Biochemist: The target is the iron-only hydrogenase system regulator from an Actinomycetota bacterium.

Target sequence: MTSKSHLTARALVLASGPDNPAAAEVVSKTLSQFVYELIELQRIDLGGRTIIALLIAHDPAHFEAIRLDLEKMGPETNLDIAILEIED

Starting minibinder: DEALERFDGVIDLIEKLFDPEVAKKIRALFAKSFEDDGSGFIKAKRFRLDKYKILILLGDSFDGRNERVAVVATLDKDGKPKKVFVFDFSNQ

The predicted pose of the binder on its target:
């Protein structure tokens, strides 16, 4: 209850690389350090690459920590990872 | 769900959707994609996640030492950009 009642913010995570299962795994592993909810996942084909798009619900207080961890993990895993806040 | 391959169509889309000053900045971000050999295509896609509408513009180059830029916008109910984000998508 208390953990999920704070999931009032939304974010879009975009990830792309030569191995899409690895991209999804890296994002999921990083996010598992936080309480969050996956709302929807899609594969977007654009420009000869596939981009994994995740819409997540998260605690607003966690956004910067999530962003920093994802941005650190991208270069370490040879992936493009981006996150942006979504406002209603 | 809309995908564009040629820069003529994408430039028209950028100019139609964004204020002129923002459109100018977006075009400048992709200037490297229009370099002399025509290798720098800009691709665009609109998609929906739950209730949110998203536009991605992706600049790509065939020169092998690519710097890639992703411009991501959230769209309002009329399909107009609400917020615009720029990402470095060069890792490949």
């Amino acid at each position: 209850m208390t953990s999920k009642s704070h999931l009032t913010a939304r974010a879009l995570v975009l990830a792309s690389g030569p191995d899409n299962p690895a991209a999804a795994e890296v994002v999921s592993k990083t996010l598992s350090q936080f309480v969050y909810e996956l709302i929807e996942l899609q594969r977007i084909d654009l420009g000869g690459r596939t981009i994994i798009a995740l819409l997540i619900a998260h605690d607003p207080a966690h956004f910067e920590a999530i962003r920093l961890d994802l941005e650190k993990m991208g270069p370490e895993t040879n992936l493009d990872i981006a996150i942006l806040e979504i406002e209603d | 769900d809309e995908a564009l391959e040629r820069f003529d169509g994408v430039i028209d889309l950028i100019e139609k959707l964004f204020d002129p000053e923002v459109a100018k900045k977006i075009r400048a971000l992709f200037a490297k994609s229009f370099e002399d050999d025509g290798s720098g295509f800009i691709k665009a896609k609109r998609f929906r996640l739950d209730k949110y509408k998203i536009l991605i513009l992706l600049g790509d180059s065939f020169d092998g030492r690519n710097e890639r830029v992703a411009v991501v916008a959230t769209l309002d109910k009329d399909g107009k950009p609400k917020k615009v984000f720029v990402f470095d998508f060069s890792n490949q």

Every verdict on binding here comes from scoring a predicted interface, so structures and outcomes alike are computed, not measured.

What do the binder changes p.Lys51Gln and p.Tyr52Phe do?

Structural biologist: They bring a large predicted loss. Binder Tyr52, on strand 3, lies against target Arg10, Leu55 and Ile86 and hydrogen-bonds to Asp88, which the binder's loop residue Lys51 grazes. The variant has no reliable pose. Losing the hydroxyl or the charge could matter, but neither is isolated.

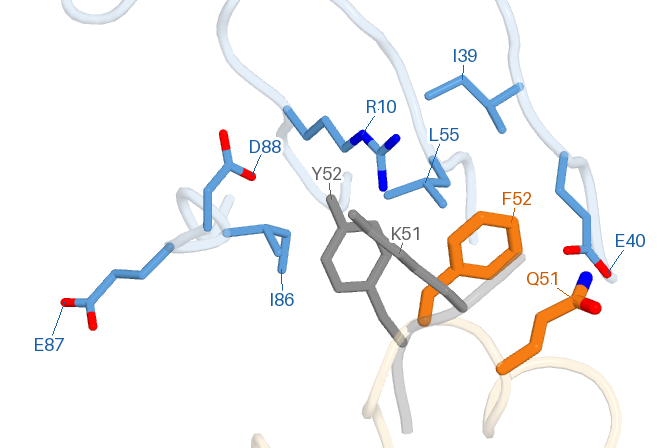
Binder p.Tyr52Phe and p.Lys51Gln, old side chains gray and new orange, with target residues including Arg10, Leu55 and Asp88 in blue. Each close-up shows one of several predicted models, with close polar atoms joined by dashes; the text follows the consensus of the predictions, so the two can differ.

Biochemist: What about p.Phe47Ala with p.Phe85Met?

Structural biologist: That design is far inferior by the score. Binder Phe47, on strand 2, covers target Ile44 and Ala53, while binder Phe85, on strand 5, meets target Leu84. Removing both rings probably strips away hydrophobic packing, though no trustworthy complex emerges.

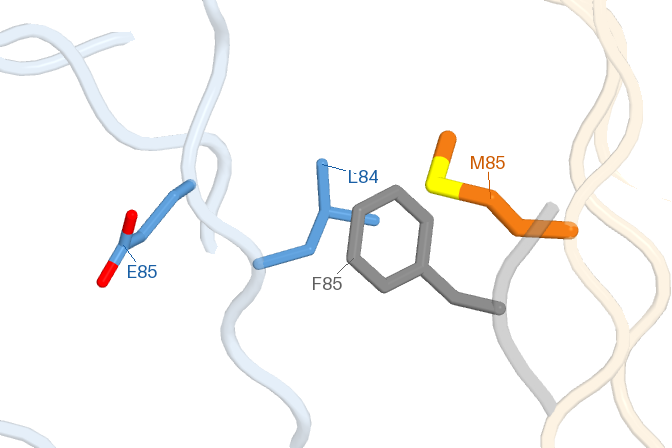
Binder p.Phe85Met, overlaid on the earlier pose, near target Leu84 and Glu85.

Biochemist: And p.Leu4Glu with p.Ala70Val?

Structural biologist: A predicted gain, so both are carried forward. Neither position, on strands 1 and 4 respectively, steadily touches the target before or after. A salt bridge appears between binder Lys83 and target Glu87, but the contacts don't reveal how either change helps.

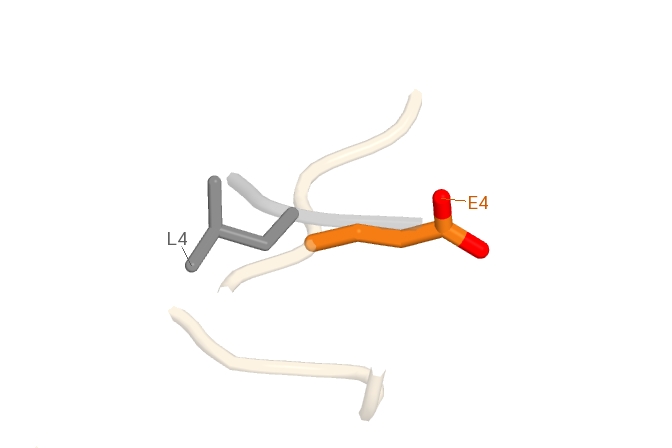
Binder p.Leu4Glu, with no target residue close enough to draw.

Biochemist: How do p.Ala44Leu and p.Gln92Ile fare?

Structural biologist: They score far below the best design so far. Binder Ala44, on strand 2, only brushes target Leu46, and the binder's terminal Gln92 skims target Pro75, Leu79 and Asp80. The variant cannot be placed confidently, and such light contacts don't explain why.

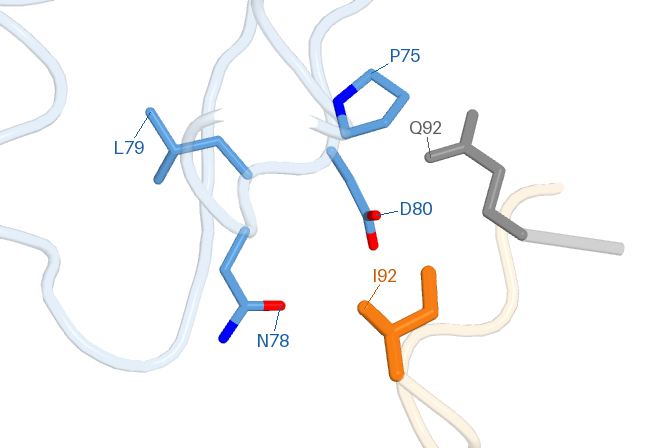
Binder p.Gln92Ile, overlaid on the earlier pose, near target Pro75, Leu79 and Asp80.

Biochemist: What comes of p.Tyr52Trp with p.Leu58Phe?

Structural biologist: The predicted loss is large. Binder Trp52 keeps target Leu55 and reaches Arg10, but gives up Ile86 and the Asp88 hydrogen bond. Further along strand 3, binder residue 58 switches from target Leu46 to Ile51. Contacts with target Leu12 and Leu14 also drop away, suggesting that the added bulk disturbs the fit.

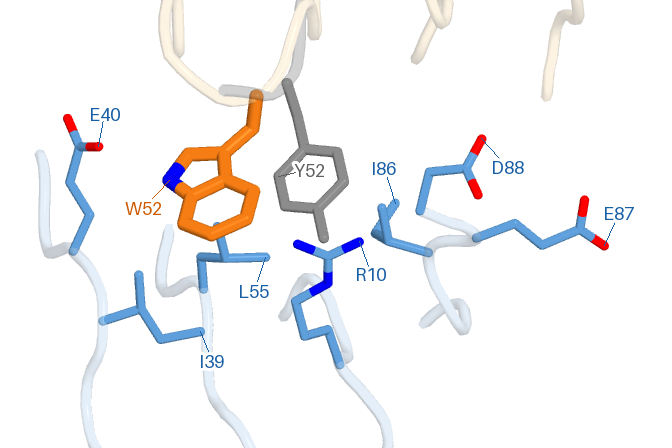
Binder p.Tyr52Trp among target Arg10, Leu55, Ile86 and Asp88.

Biochemist: And p.Lys43Leu alone?

Structural biologist: It is far inferior by the score, with no dependable pose. Binder Lys43, on strand 2, rests on target Leu46 and Gly47. A flexible chain with a charged tip may suit this edge better than branched leucine.

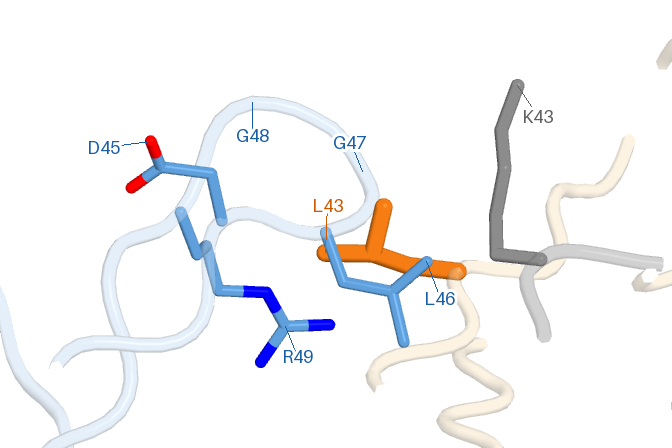
Binder p.Lys43Leu, overlaid on the earlier pose, near target Leu46 and Gly47.

Biochemist: What does p.Leu49Glu do?

Structural biologist: It causes a large predicted loss. Binder Leu49, on strand 2, nestles against target Glu40, Gln42 and Leu55. The new arrangement is uncertain, but glutamate would plausibly sacrifice nonpolar packing and repel target Glu40.

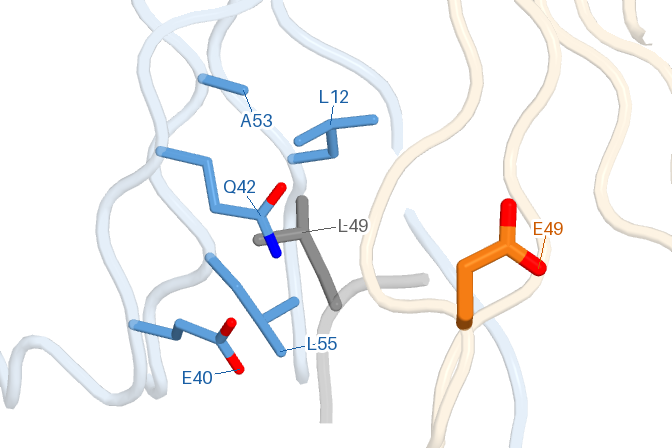
Binder p.Leu49Glu, overlaid on the earlier pose, near target Glu40, Gln42 and Leu55.

Biochemist: What about p.Thr74Val?

Structural biologist: This design is superior by the score and becomes the best design so far. On strand 4, binder Thr74 hardly reaches target Ile86, whereas Val74 packs against it. A methyl in place of the hydroxyl likely suits that nonpolar neighbor. Binder Tyr52 also moves its hydrogen bond from target Asp88 to Glu87.

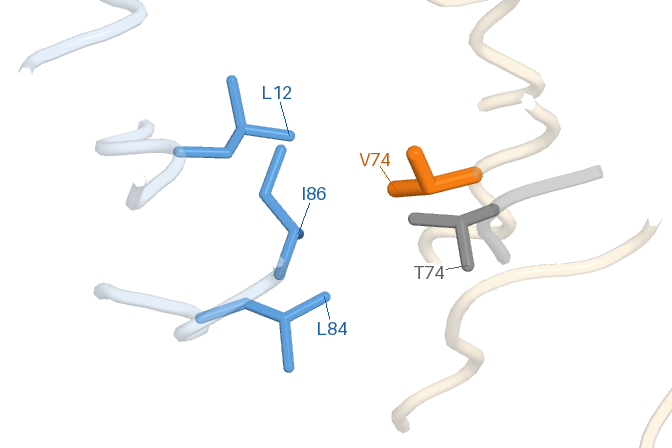
Binder p.Thr74Val beside target Leu12, Leu84 and Ile86.

Biochemist: And p.Phe47Tyr?

Structural biologist: A large predicted loss follows, without a credible pose. Binder Phe47 faces target Ile44 and Ala53, whose side chains offer no hydrogen-bond partner, so an added hydroxyl may be costly to bury.

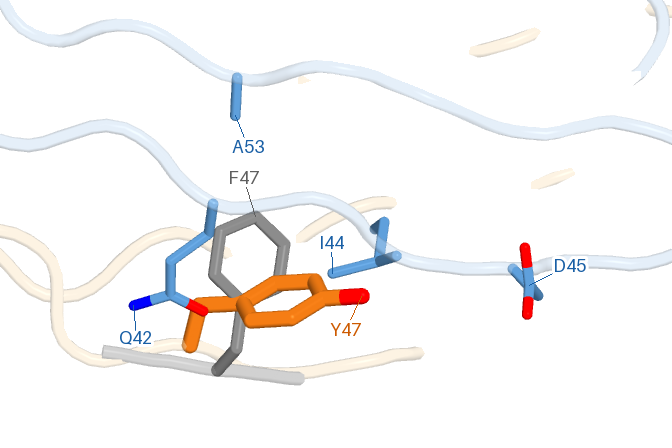
Binder p.Phe47Tyr, overlaid on the earlier pose, near target Ile44 and Ala53.

Biochemist: How does p.Tyr52Arg compare?

Structural biologist: It is far inferior by the score. Binder Tyr52 contacts target Leu55, Ile86 and Glu87, hydrogen-bonding to the last. Arginine yields no reliable placement; despite the nearby acidic residues, its charge apparently cannot replace the ring.

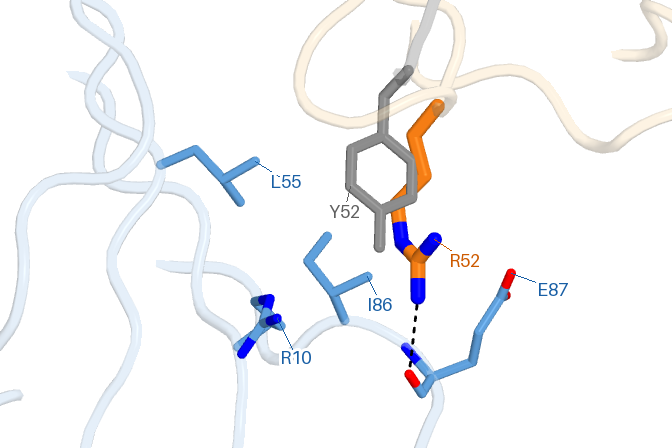
Binder p.Tyr52Arg with target Arg10, Leu55, Ile86 and Glu87.

Biochemist: What happens with p.Phe47Met and p.Tyr52Met?

Structural biologist: Together they give a large predicted loss. Binder Met47 keeps target Ile44 but trades Ala53 for Gln42. Binder Met52 retains target Leu55 and Ile86 but loses Glu87. Hydrophobicity alone seems insufficient at one or both positions.

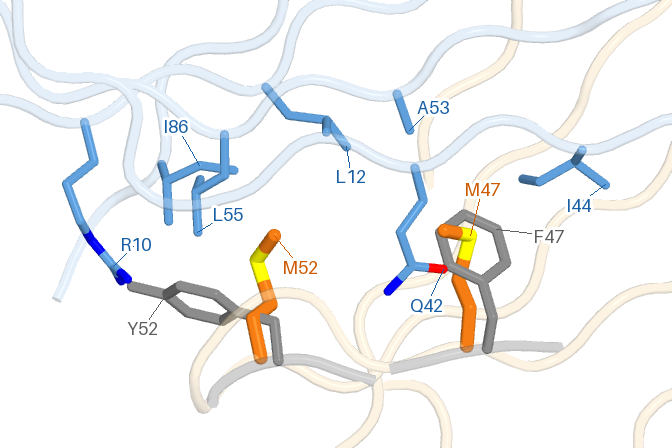
Binder p.Tyr52Met and p.Phe47Met with target Gln42, Ile44, Leu55 and Ile86.

Biochemist: And p.Val72Ile with p.Lys83Ser?

Structural biologist: By the score, the pair is far inferior. On strand 4, binder Ile72 keeps target Leu14 and adds Leu84. On strand 5, binder Ser83 loses the lysine's packing against target Leu84 and Ile86. That loss may outweigh the added contact, or isoleucine may crowd the interface.

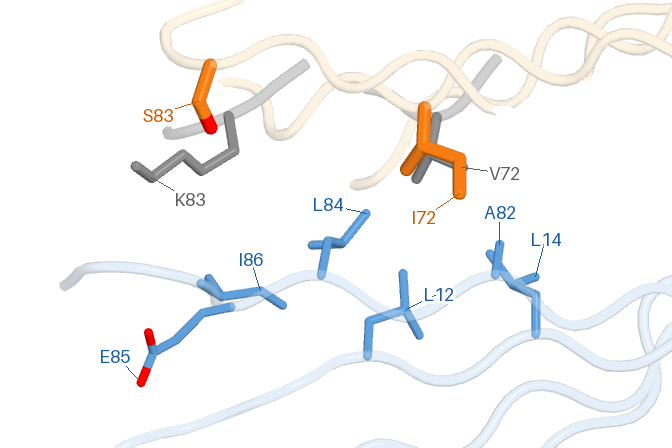
Binder p.Val72Ile and p.Lys83Ser near target Leu14, Leu84 and Ile86.

Biochemist: What about p.Ile56Met?

Structural biologist: The result is a large predicted loss. On strand 3, binder Met56 keeps isoleucine's partners, target Leu14 and Ile51, and adds Leu46. However, binder Lys45 loses target Ile44, and binder Phe47 loses target Ala53. The longer chain may unsettle the neighboring strand.

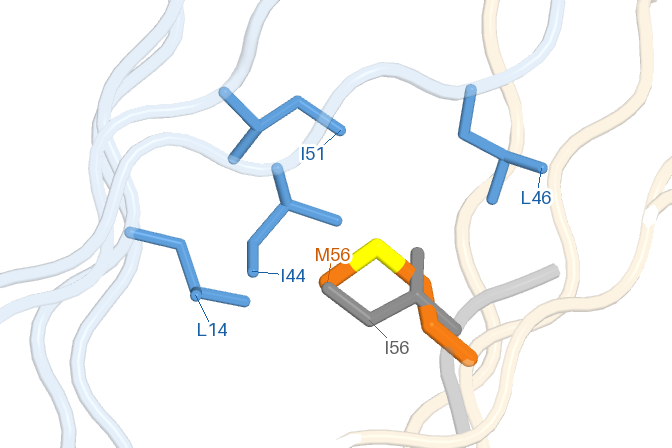
Binder p.Ile56Met among target Leu14, Ile44, Leu46 and Ile51.

Biochemist: How does p.Asn66Gly fare?

Structural biologist: It is inferior by the score. This binder loop position loses its backbone hydrogen bond to target Arg49, and binder Glu67 loses its bond to the backbone of target Gly48. Glycine may leave the loop too mobile.

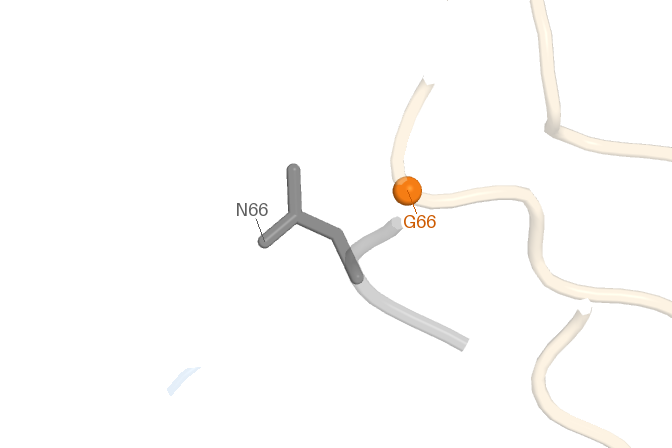
Binder p.Asn66Gly, the old binder overlaid on the new pose, with no target residue close enough to draw.

Biochemist: And p.Phe89Tyr?

Structural biologist: That is a large predicted loss. The binder's loop residue Phe89 leans on target Asp80 and Ile81. Tyrosine exchanges this packing for a hydrogen bond to the Ile81 backbone, apparently a poor trade, and contacts shift elsewhere too.

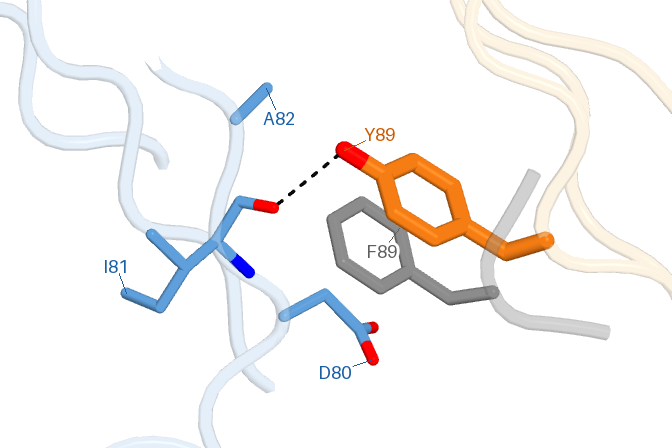
Binder p.Phe89Tyr beside target Asp80, Ile81 and Ala82.

Biochemist: What do p.Phe47Leu and p.Leu58Thr do?

Structural biologist: They make the design inferior by the score. Binder Leu47 loses target Ala53 and merely grazes Gln42 and Ile44, while binder Thr58 keeps target Leu46 but loses Arg49. The smaller side chains probably cover this surface less fully.

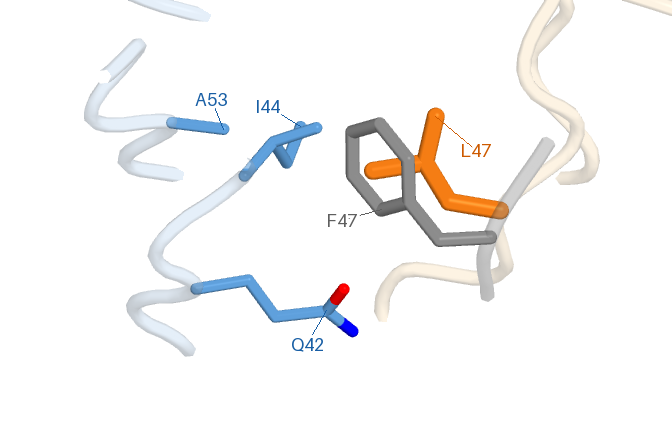
Binder p.Phe47Leu near target Gln42, Ile44 and Ala53.

Biochemist: What about p.Phe89Ser?

Structural biologist: It falls far below the best design so far by the score. Binder Ser89 scarcely reaches target Asp80 and loses Ile81. Taken with the tyrosine result, this suggests a preference for a wholly nonpolar ring.

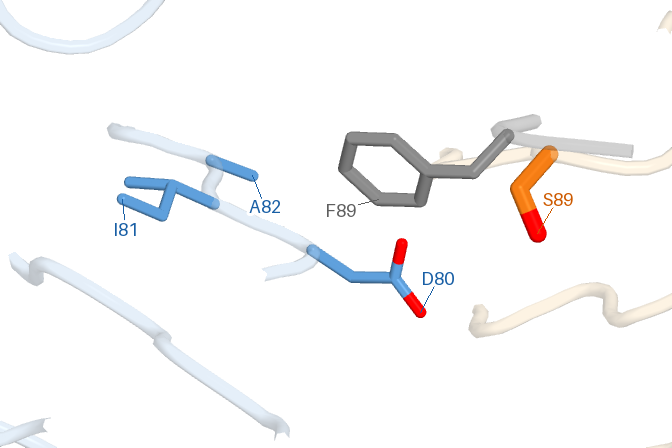
Binder p.Phe89Ser beside target Asp80, Ile81 and Ala82.

Biochemist: And p.Ala3Val?

Structural biologist: The score is essentially unchanged, and the change is not kept. On strand 1, either side chain only brushes target Leu46. Binder Phe87 loses target Ile83 at little apparent cost.

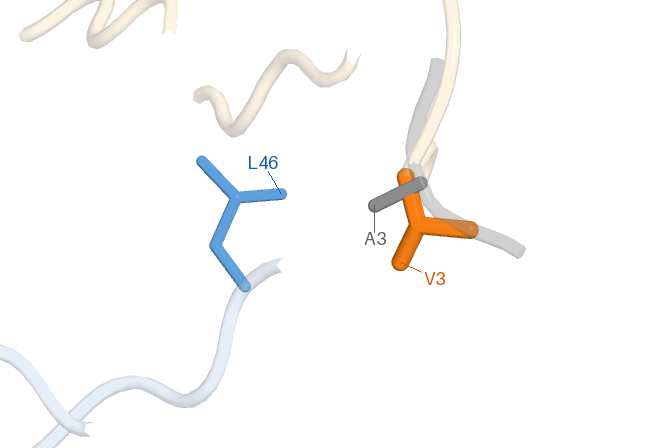
Binder p.Ala3Val near target Leu46.

Biochemist: Which design is best overall?

Structural biologist: The one carrying p.Leu4Glu, p.Ala70Val and p.Thr74Val. It is far superior to the start by the score, with a confidently predicted interface.

Final sequence: DEAEERFDGVIDLIEKLFDPEVAKKIRALFAKSFEDDGSGFIKAKRFRLDKYKILILLGDSFDGRNERVVVVAVLDKDGKPKKVFVFDFSNQ

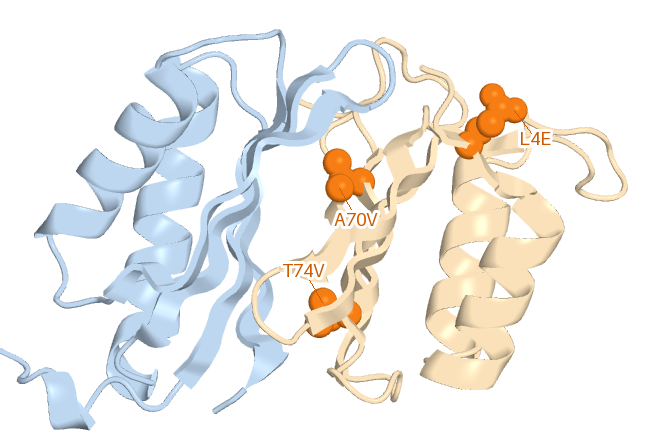
The final complex, target pale blue and binder pale orange, with side chains that differ from the start as orange spheres.

Biochemist: What does this target want from a binder?

Structural biologist: The predictions favor a closely fitted, largely nonpolar sheet against the target's strands. That means binder Phe47 on target Ile44 and Ala53, binder Leu49 on target Leu55, binder Ile56 on target Leu14 and Ile51, and binder Val74 on target Ile86.

Around that core, they favor binder Tyr52 for both packing and hydrogen bonding, Phe89 against target Asp80 and Ile81, and the binder's Lys43 and Asn66 beside the target's Gly47–Gly48 loop. Binder Glu4 and Val70 are supported only as a pair.

On the binder, they argue against adding hydroxyls to Phe47 or Phe89, shrinking residue 89, placing glutamate at 49 or arginine at 52, and using leucine at 43, methionine at 56 or glycine at 66. Preserving the existing fit appears to matter more than adding a contact.